The target was the small subunit of 3-isopropylmalate dehydratase from Bacillota.

Target sequence: MEKFIRIKSIAAPLMLPNLDTDIIAPMKRILLNGDEIEKYGFEPLRFVNGDGDAGAPNPEFVLNQEPFRRAKILLCGENFGCGSSRENAPQAIAGMGIRCVIGTTFGGIFFKNCVNQGILPIKVSPADVRELVELSVQGRETEVDLEARRITLATGRSIPFDISDSQRYLLMEGLDNVGLTLKKAAVIRNFEETDRRNRPWVYTTMEQHNV

Starting minibinder sequence: SEEDEAVIRGFIERAQVINAILRELRRRGLRSPEDRAAYRETKRIQLQLLADWEAWHAAMMAREAAQ

Predicted structure:
């Protein structure tokens, strides 16, 4: 993954409350297009009629608008990434070029999963989010310094943020979460064991290729 | 609800396994008739999983609207 040290970018305000993981990473797309989930990130909002295959961008969606189309920073409404846990949501956001999400509250598992996808999640006060939004709609850039653990606004004002030393190290070094990788391997093995019992003909074909 | 969340996680986990099987078959090049048949069957299972999701989700949404 790309290392995170400092970024300076326009921040895109996406201030809808309770924007859940089904909006961020639609289940249909996880099922059918999981390897390219970023193409469908925010699909119900991002595309006309909520259809990412038709390819028509929704002009009302903030990441389809200048100057926010190039944003590496997303300003979030409350409870962003709520709903069911799905790592595909931060994966989709990362694939769209977002490196940092800033808001007041997040879905707990979404917040944890952001770091695994190289996204820095930051909680700030409601007043701080409002100031960031005001500056962003003026076209002003925001700086996020992970090394210093600070956000610097276009006014020069500085906002400290919390992150554990281990999560900071992972993001700064661009490292994968070894635990997540091991978890995925265990899921695959468990499915294959169960699926062999339910559909033995699938594995008979595969085993013939290995004999 | 917590029960609904568990069902949703189940769909995601099944999707992950199906996608891993499809990736492995593509990595092998789909050169044998057996691999191509396994790919088609796994795609059929994927489409069935989508249909199952759509039915469950529609039922869940109808239940919530009736509250």
């Amino acid at each position: 993954m790309e290392k995170f040290i400092r970024i300076k970018s326009i921040a895109a305000p996406l201030m809808l409350p309770n924007l859940d993981t089904d909006i961020i990473a639609p289940m249909k797309r996880i099922l059918l297009n999981g390897d390219e989930i970023e193409k469908y990130g925010f699909e119900p909002l991002r595309f006309v009629n909520g259809d990412g295959d038709a390819g028509a961008p929704n002009p009302e969606f903030v990441l389809n608008q200048e100057p926010f189309r190039r944003a590496k920073i997303l300003l979030c409404g409350e409870n962003f990434g709520c709903g069911s846990s799905r790592e595909n949501a931060p994966q989709a956001i990362a694939g769209m070029g977002i490196r940092c999400v800033i808001g007041t509250t997040f879905g707990g598992i979404f917040f944890k999963n952001c770091v695994n996808q190289g996204i820095l999640p930051i909680k700030v006060s409601p007043a701080d989010v409002r100031e960031l939004v005001e500056l962003s709609v003026q076209g002003r850039e925001t700086e996020v310094d992970l090394e210093a653990r600070r956000i610097t606004l276009a006014t020069g004002r500085s906002i400290p943020f919390d992150i554990s030393d281990s999560q900071r190290y992972l993001l700064m070094e661009g490292l994968d979460n070894v635990g997540l990788t091991l978890k995925k391997a265990a899921v695959i093995r468990n499915f294959e064991e169960t699926d062999r019992r339910n559909r033995p003909w699938v594995y008979t074909t595969m085993e013939q290729h290995n004999v | 609800s917590e029960e609904d969340e568990a069902v949703i996680r189940g769909f995601i986990e099944r999707a992950q396994v199906i996608n891993a099987i499809l990736r492995e078959l593509r990595r092998r090049g789909l050169r044998s008739p057996e691999d191509r048949a396994a790919y088609r069957e796994t795609k059929r299972i994927q489409l069935q999983l989508l249909a199952d999701w759509e039915a469950w989700h529609a039922a869940m949404m109808a239940r919530e609207a009736a509250q």

All structures and outcomes below were computed, so the effect of each edit is a prediction and not a measurement.

The first candidate, E13K + E34D, ranked about the same as the starting design. Binder Glu13 in helix 1 and Glu34 in helix 2 had no stable contact with the target, and neither did their replacements. With no interaction at stake, a charge reversal and a shorter acidic side chain apparently mattered little. The starting design remained the template, the best design so far and the basis for the next candidate.

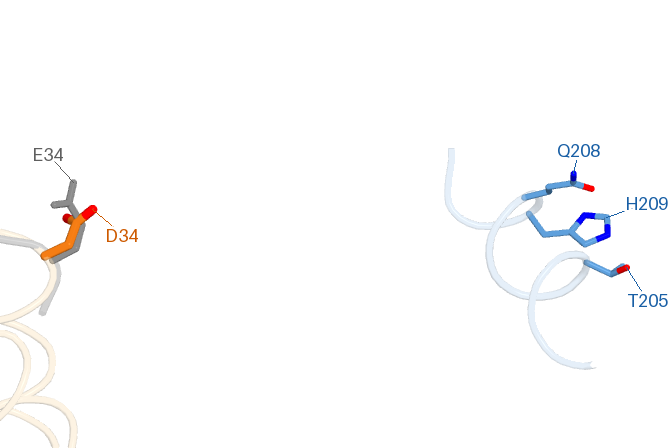
E34D near target Thr205, Gln208 and His209, with the old side chain in gray, the new one in orange and target residues in blue. In every panel, a dashed line is a polar contact in that particular model; a bond that most other predictions lack is treated as absent in the text.

A15V + L47I ranked far worse and was discarded. In the template, Ala15 in helix 1 lay against target Leu31, while Leu47 in helix 2 only grazed target Leu32. The candidate could not be placed reliably on the target, so its contacts could not be read. Valine is larger than alanine and branches close to the backbone, which may have crowded Leu31, although this pair alone could not separate the two edits.

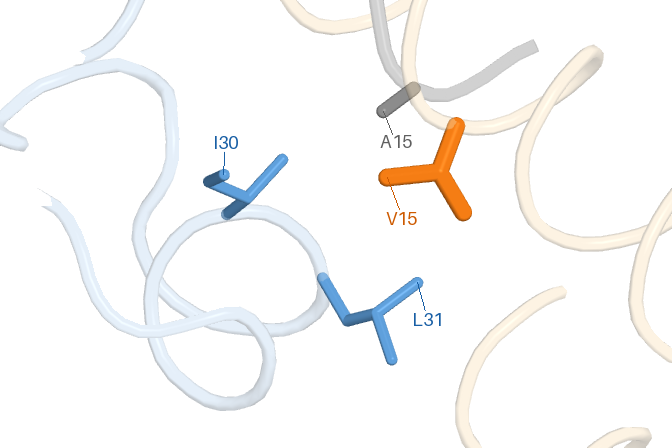
A15V beside target Ile30 and Leu31.

Predicted affinity was essentially unchanged by L25S + L47F, and the template was kept. Binder position 25 in helix 1 had no lasting target contact as either leucine or serine. The larger Phe47 rested against target Leu32, which Leu47 had only brushed, but this added hydrophobic contact brought no evident benefit.

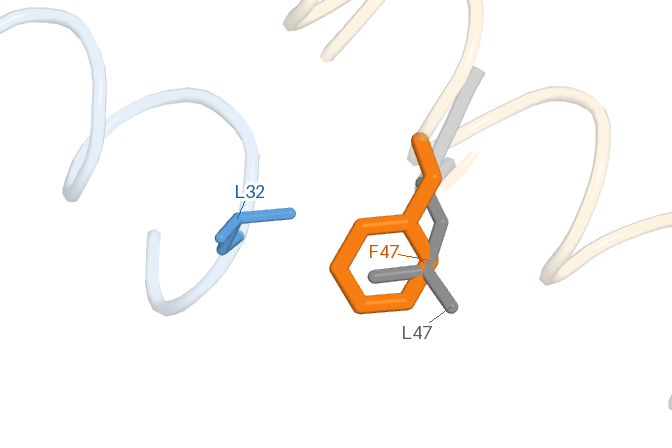
L47F beside target Leu32.

D35G + L47I also ranked level with the template and was not adopted. The binder's own residue 35, in helix 2, did not engage the target before or after the edit, and Ile47 gave up the faint contact with target Leu32. Because L47I was tolerated here, A15V became the likelier cause of the earlier large drop.

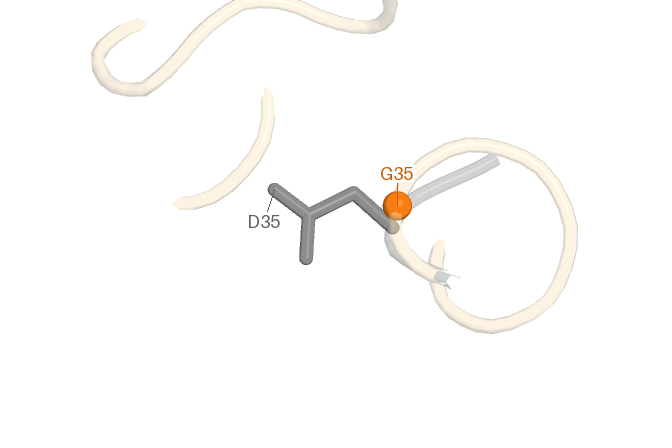
D35G, with the old binder overlaid on the new pose and no target residue near enough to be drawn.

With E5D + R9L, both in helix 1, the ranking again held steady and the template stayed. Binder Glu5 had leaned on Ser84 in a target loop, which the shorter Asp5 scarcely reached. Neither Arg9 nor Leu9 made a consistent target contact. The Ser84 contact therefore seemed to contribute little.

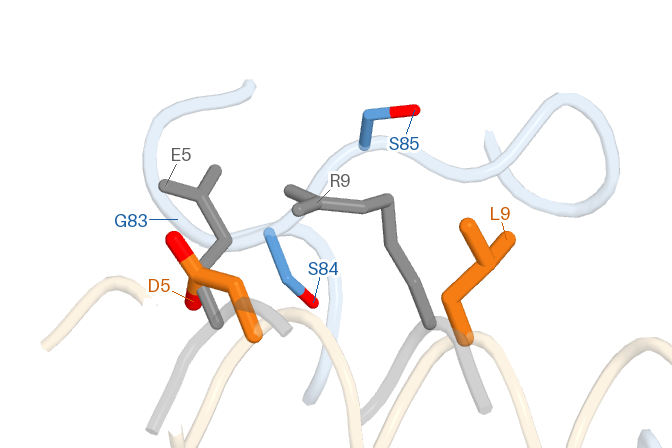
E5D + R9L near target Gly83, Ser84 and Ser85.

R9Q + L50Y ranked far better and became the template. Gln9 lightly touched target Ser84 and Ser85, where Arg9 had made no stable contact. In helix 2, Tyr50 met the same helical target residues as Leu50: Lys28, Leu31 and Leu32. An aromatic ring offers a broad face to leucines and to the aliphatic part of a lysine, so closer packing was a plausible explanation, although neither edit was tested alone.

The pose also shifted. Binder Ala15 gained contact with target Ile30, and binder Asn19 with target Gly34 and Asp35. Binder Glu5 and Ile8 left target Ser84, and binder Arg23 lost its salt bridge to target Asp35 while remaining against that residue.

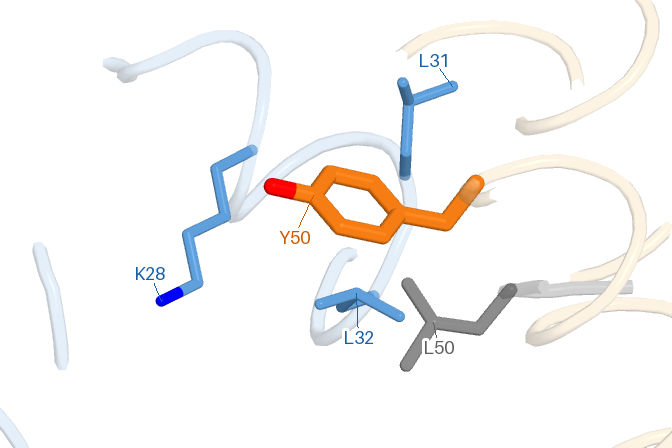
L50Y beside target Lys28, Leu31 and Leu32.

N19Q + E34D left predicted affinity about where it was and was not carried forward. In helix 1, Gln19 preserved the hydrogen bond from Asn19 to the backbone of target Ile30 and the contact with Gly34, but not the contact with Asp35. Either amide could evidently reach that backbone. Binder Asp34 lost the contact that Glu34 made with target Val202 in this template. As the pose moved, binder Ile12 traded target Arg86 for Ile30 and the Arg23 salt bridge returned, with no net effect.

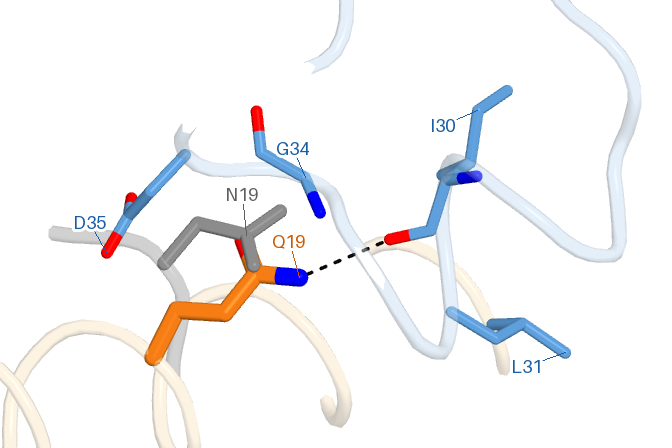
N19Q beside target Ile30, Leu31, Gly34 and Asp35.

Predicted affinity was lower for I21Y + R26D, both in helix 1, so the template was retained. Binder Arg26 had formed a salt bridge with target Asp35, hydrogen-bonded to its backbone and touched Glu36. Asp26 did none of this, and Tyr21 lost the contact of Ile21 with target Phe191. The pose shifted as well, breaking the bond from binder Asn19 to the target Ile30 backbone. Replacing a long cation with a short anion beside an acidic loop was a likely cause, though the edit at position 21 may have contributed.

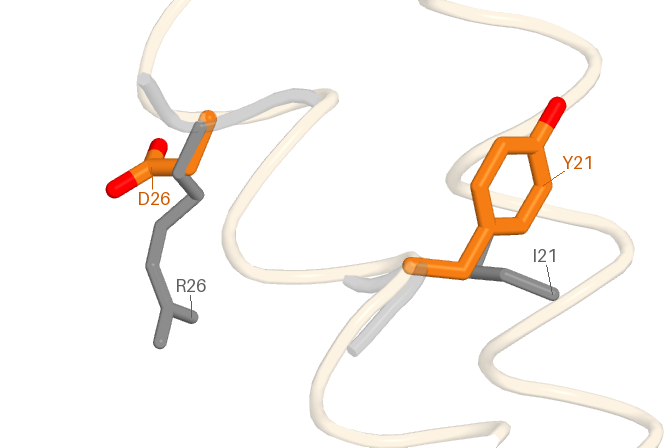
R26D + I21Y, with the old binder overlaid on the new pose and no target residue within drawing range.

The next candidate, Q16W + R23N, ranked worse and was set aside. In helix 1, Gln16 had only skimmed target Asn88 and Lys183, whereas Trp16 lay against Glu87, Lys184 and Val187. Binder Arg23 had hydrogen-bonded to the backbone of target Gly34 and Asp35, but the shorter, neutral Asn23 bonded only to Asp35. In the shifted pose, binder Glu13 gained a salt bridge to target Lys183, while Asn19 and Arg26 lost their hydrogen bonds to the target backbone. The new contacts apparently did not make up for a looser hold around the acidic loop.

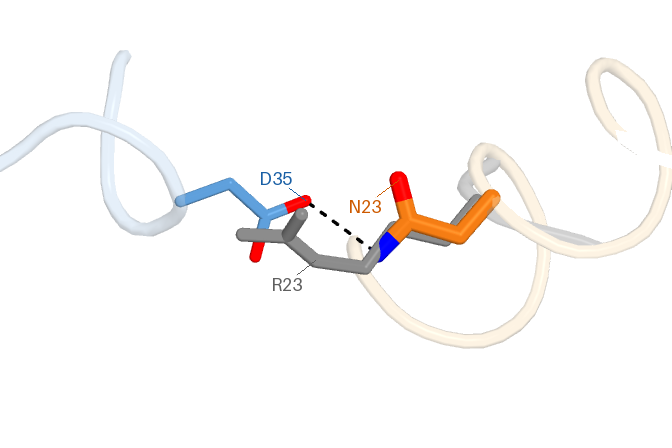
R23N near target Asp35, with the old binder overlaid on the new pose.

I8L + Y50F lowered predicted affinity and was dropped. Leu8 in helix 1 made fuller contact with target Met27 than Ile8 had, and Phe50 still covered target Lys28, Leu31 and Leu32, so the contacts did not explain the decline. The tyrosine hydroxyl may have mattered at this partly polar site, or Leu8 may have been unfavorable.

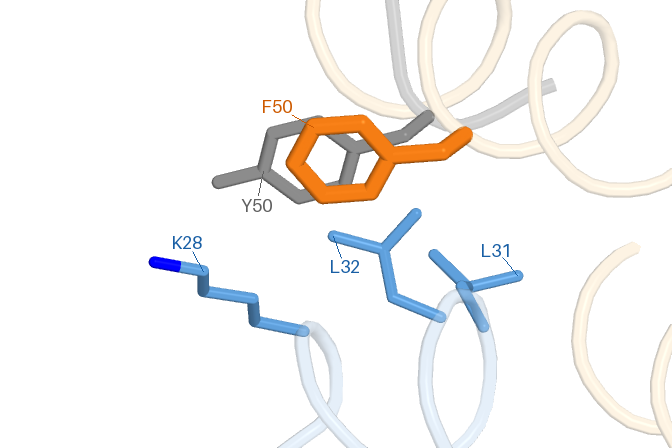
Y50F beside target Lys28, Leu31 and Leu32.

R23V + W53M ranked far worse, leaving the template in place. No dependable binding geometry was predicted. The edits removed both the side chain of binder Arg23, which bonded to the backbone of target Gly34 and Asp35, and the ring of Trp53 in helix 2, which covered target Met27 and Leu31. Valine cannot form side-chain hydrogen bonds, and flexible methionine lacks a broad, flat face, so either loss could have been responsible.

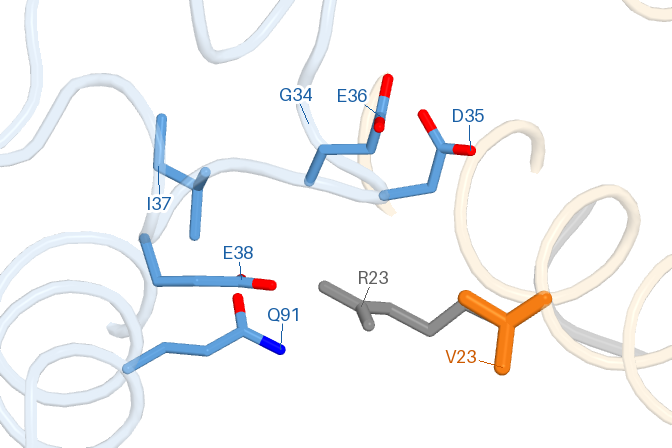
R23V overlaid on the template's pose, near target Gly34, Asp35, Glu36, Ile37, Glu38 and Gln91.

Predicted affinity was likewise much lower for R23A + W53L, which was also rejected. Its position on the target was again uncertain. Alanine could not replace the hydrogen bonds of binder Arg23, and leucine, although hydrophobic, offered target Met27 and Leu31 less surface than tryptophan. Once more, the effects of the two positions could not be separated.

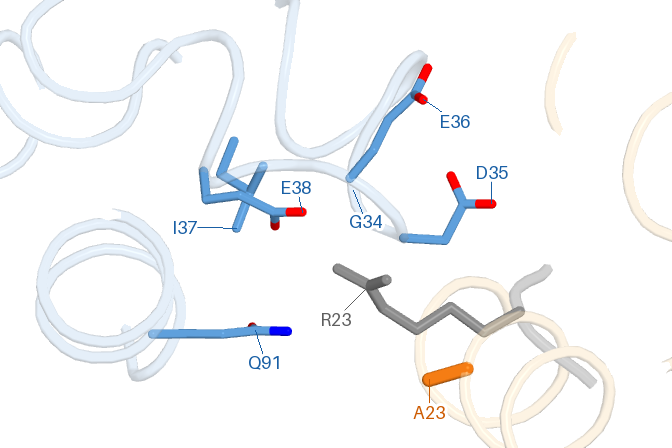
R23A near target Gly34, Asp35, Glu36, Ile37, Glu38 and Gln91.

R23K + R26E ranked worse than the template and was not kept. Lys23 preserved the positive charge but made only glancing contact with target Asp35, and Glu26 had no stable target contact. The pose shifted, and binder Asn19 lost its interactions with target Ile30, Gly34 and Asp35. Arginine's guanidinium can donate hydrogen bonds in several directions, which may suit this loop better than lysine's single amino group. The acid at position 26, presumably repelled by Asp35, could equally have explained the result.

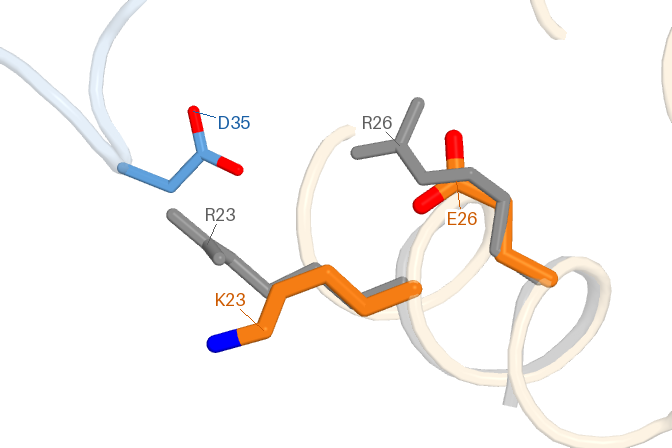
R23K + R26E near target Asp35, with the old binder overlaid on the new pose.

For R23Y + A37S, predicted affinity was lower, and the template was unchanged. Ser37 in helix 2 hydrogen-bonded to target Arg199, which Ala37 had hardly reached. Tyr23, however, kept none of the contacts of Arg23, and binder Asn19 moved off target Asp35. Every candidate lacking Arg23 had now ranked worse, which supported a role for that arginine, although each carried a second edit. The drops were largest when Trp53 was also replaced.

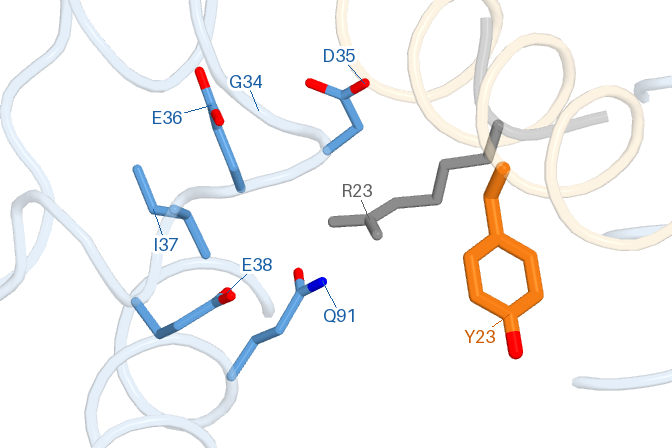
R23Y near target Gly34, Asp35, Glu36, Ile37, Glu38 and Gln91.

I21R + W53Y ranked better and became the template. Tyr53 kept the contacts of Trp53 with target Met27 and Leu31, suggesting that a smaller aromatic ring was sufficient there. Arg21 lost the contact of Ile21 with target Phe191 and formed no stable replacement, so that contact appeared dispensable. In the shifted pose, binder Arg23 regained its salt bridge to target Asp35 and Ile12 moved from target Arg86 to Ile30, while Ala15 and Asn19 lost their interactions with Ile30. The gain may have come from this reseating and could not be assigned to either edit alone.

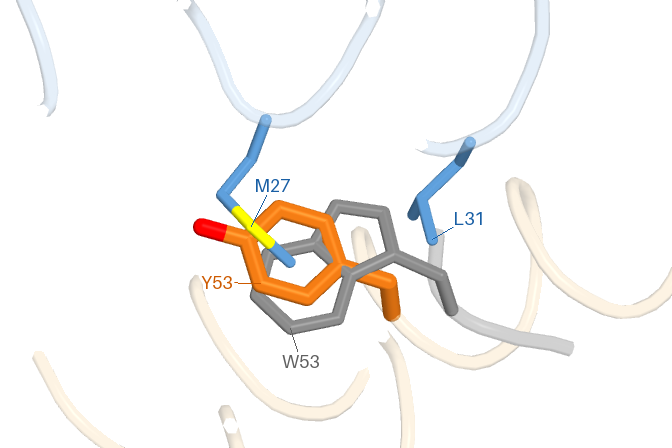
W53Y beside target Met27 and Leu31.

This candidate was the best overall. It carried R9Q + I21R + L50Y + W53Y, ranked far better than the starting design and had a confidently predicted interface.

Final sequence: SEEDEAVIQGFIERAQVINARLRELRRRGLRSPEDRAAYRETKRIQLQLYADYEAWHAAMMAREAAQ

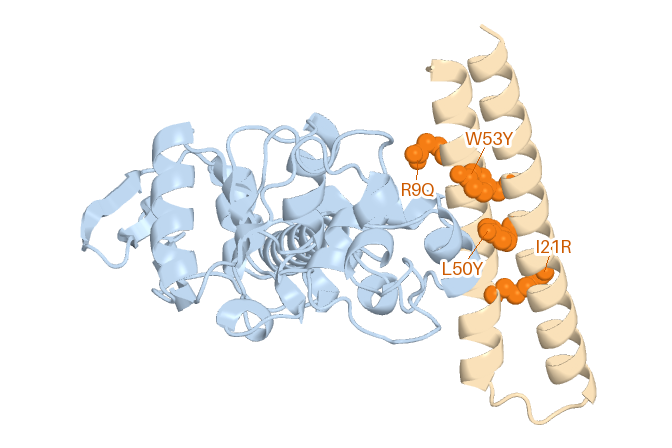
The final complex, with the target in pale blue, the binder in pale orange and side chains that differ from the start as orange spheres.

Overall, the predictions favored a binder that covered the target's helical patch of Met27, Lys28, Ile30, Leu31 and Leu32 while holding the neighboring Asp35 loop. The best design met the patch with aromatic residues, both tyrosine, at binder positions 50 and 53, supported by aliphatic Ile8, Ile12 and Leu49, a small Ala15 and Gln46 against target Leu32. Arginines at binder positions 23 and 26 formed salt bridges with target Asp35, and Gln9 hydrogen-bonded to the backbone of target Ser85.

With the caveat that all edits were tested in pairs, the predictions argued against replacing Arg23, placing an acid at position 26, putting valine at position 15 or losing the ring at position 53. They also preferred Ile8 with Tyr50 to Leu8 with Phe50. Binder positions 5, 13, 25, 34, 35 and 47 tolerated the edits tried, apart from L47I when paired with A15V, and new peripheral contacts did not compensate for a weakened hold on the acidic loop.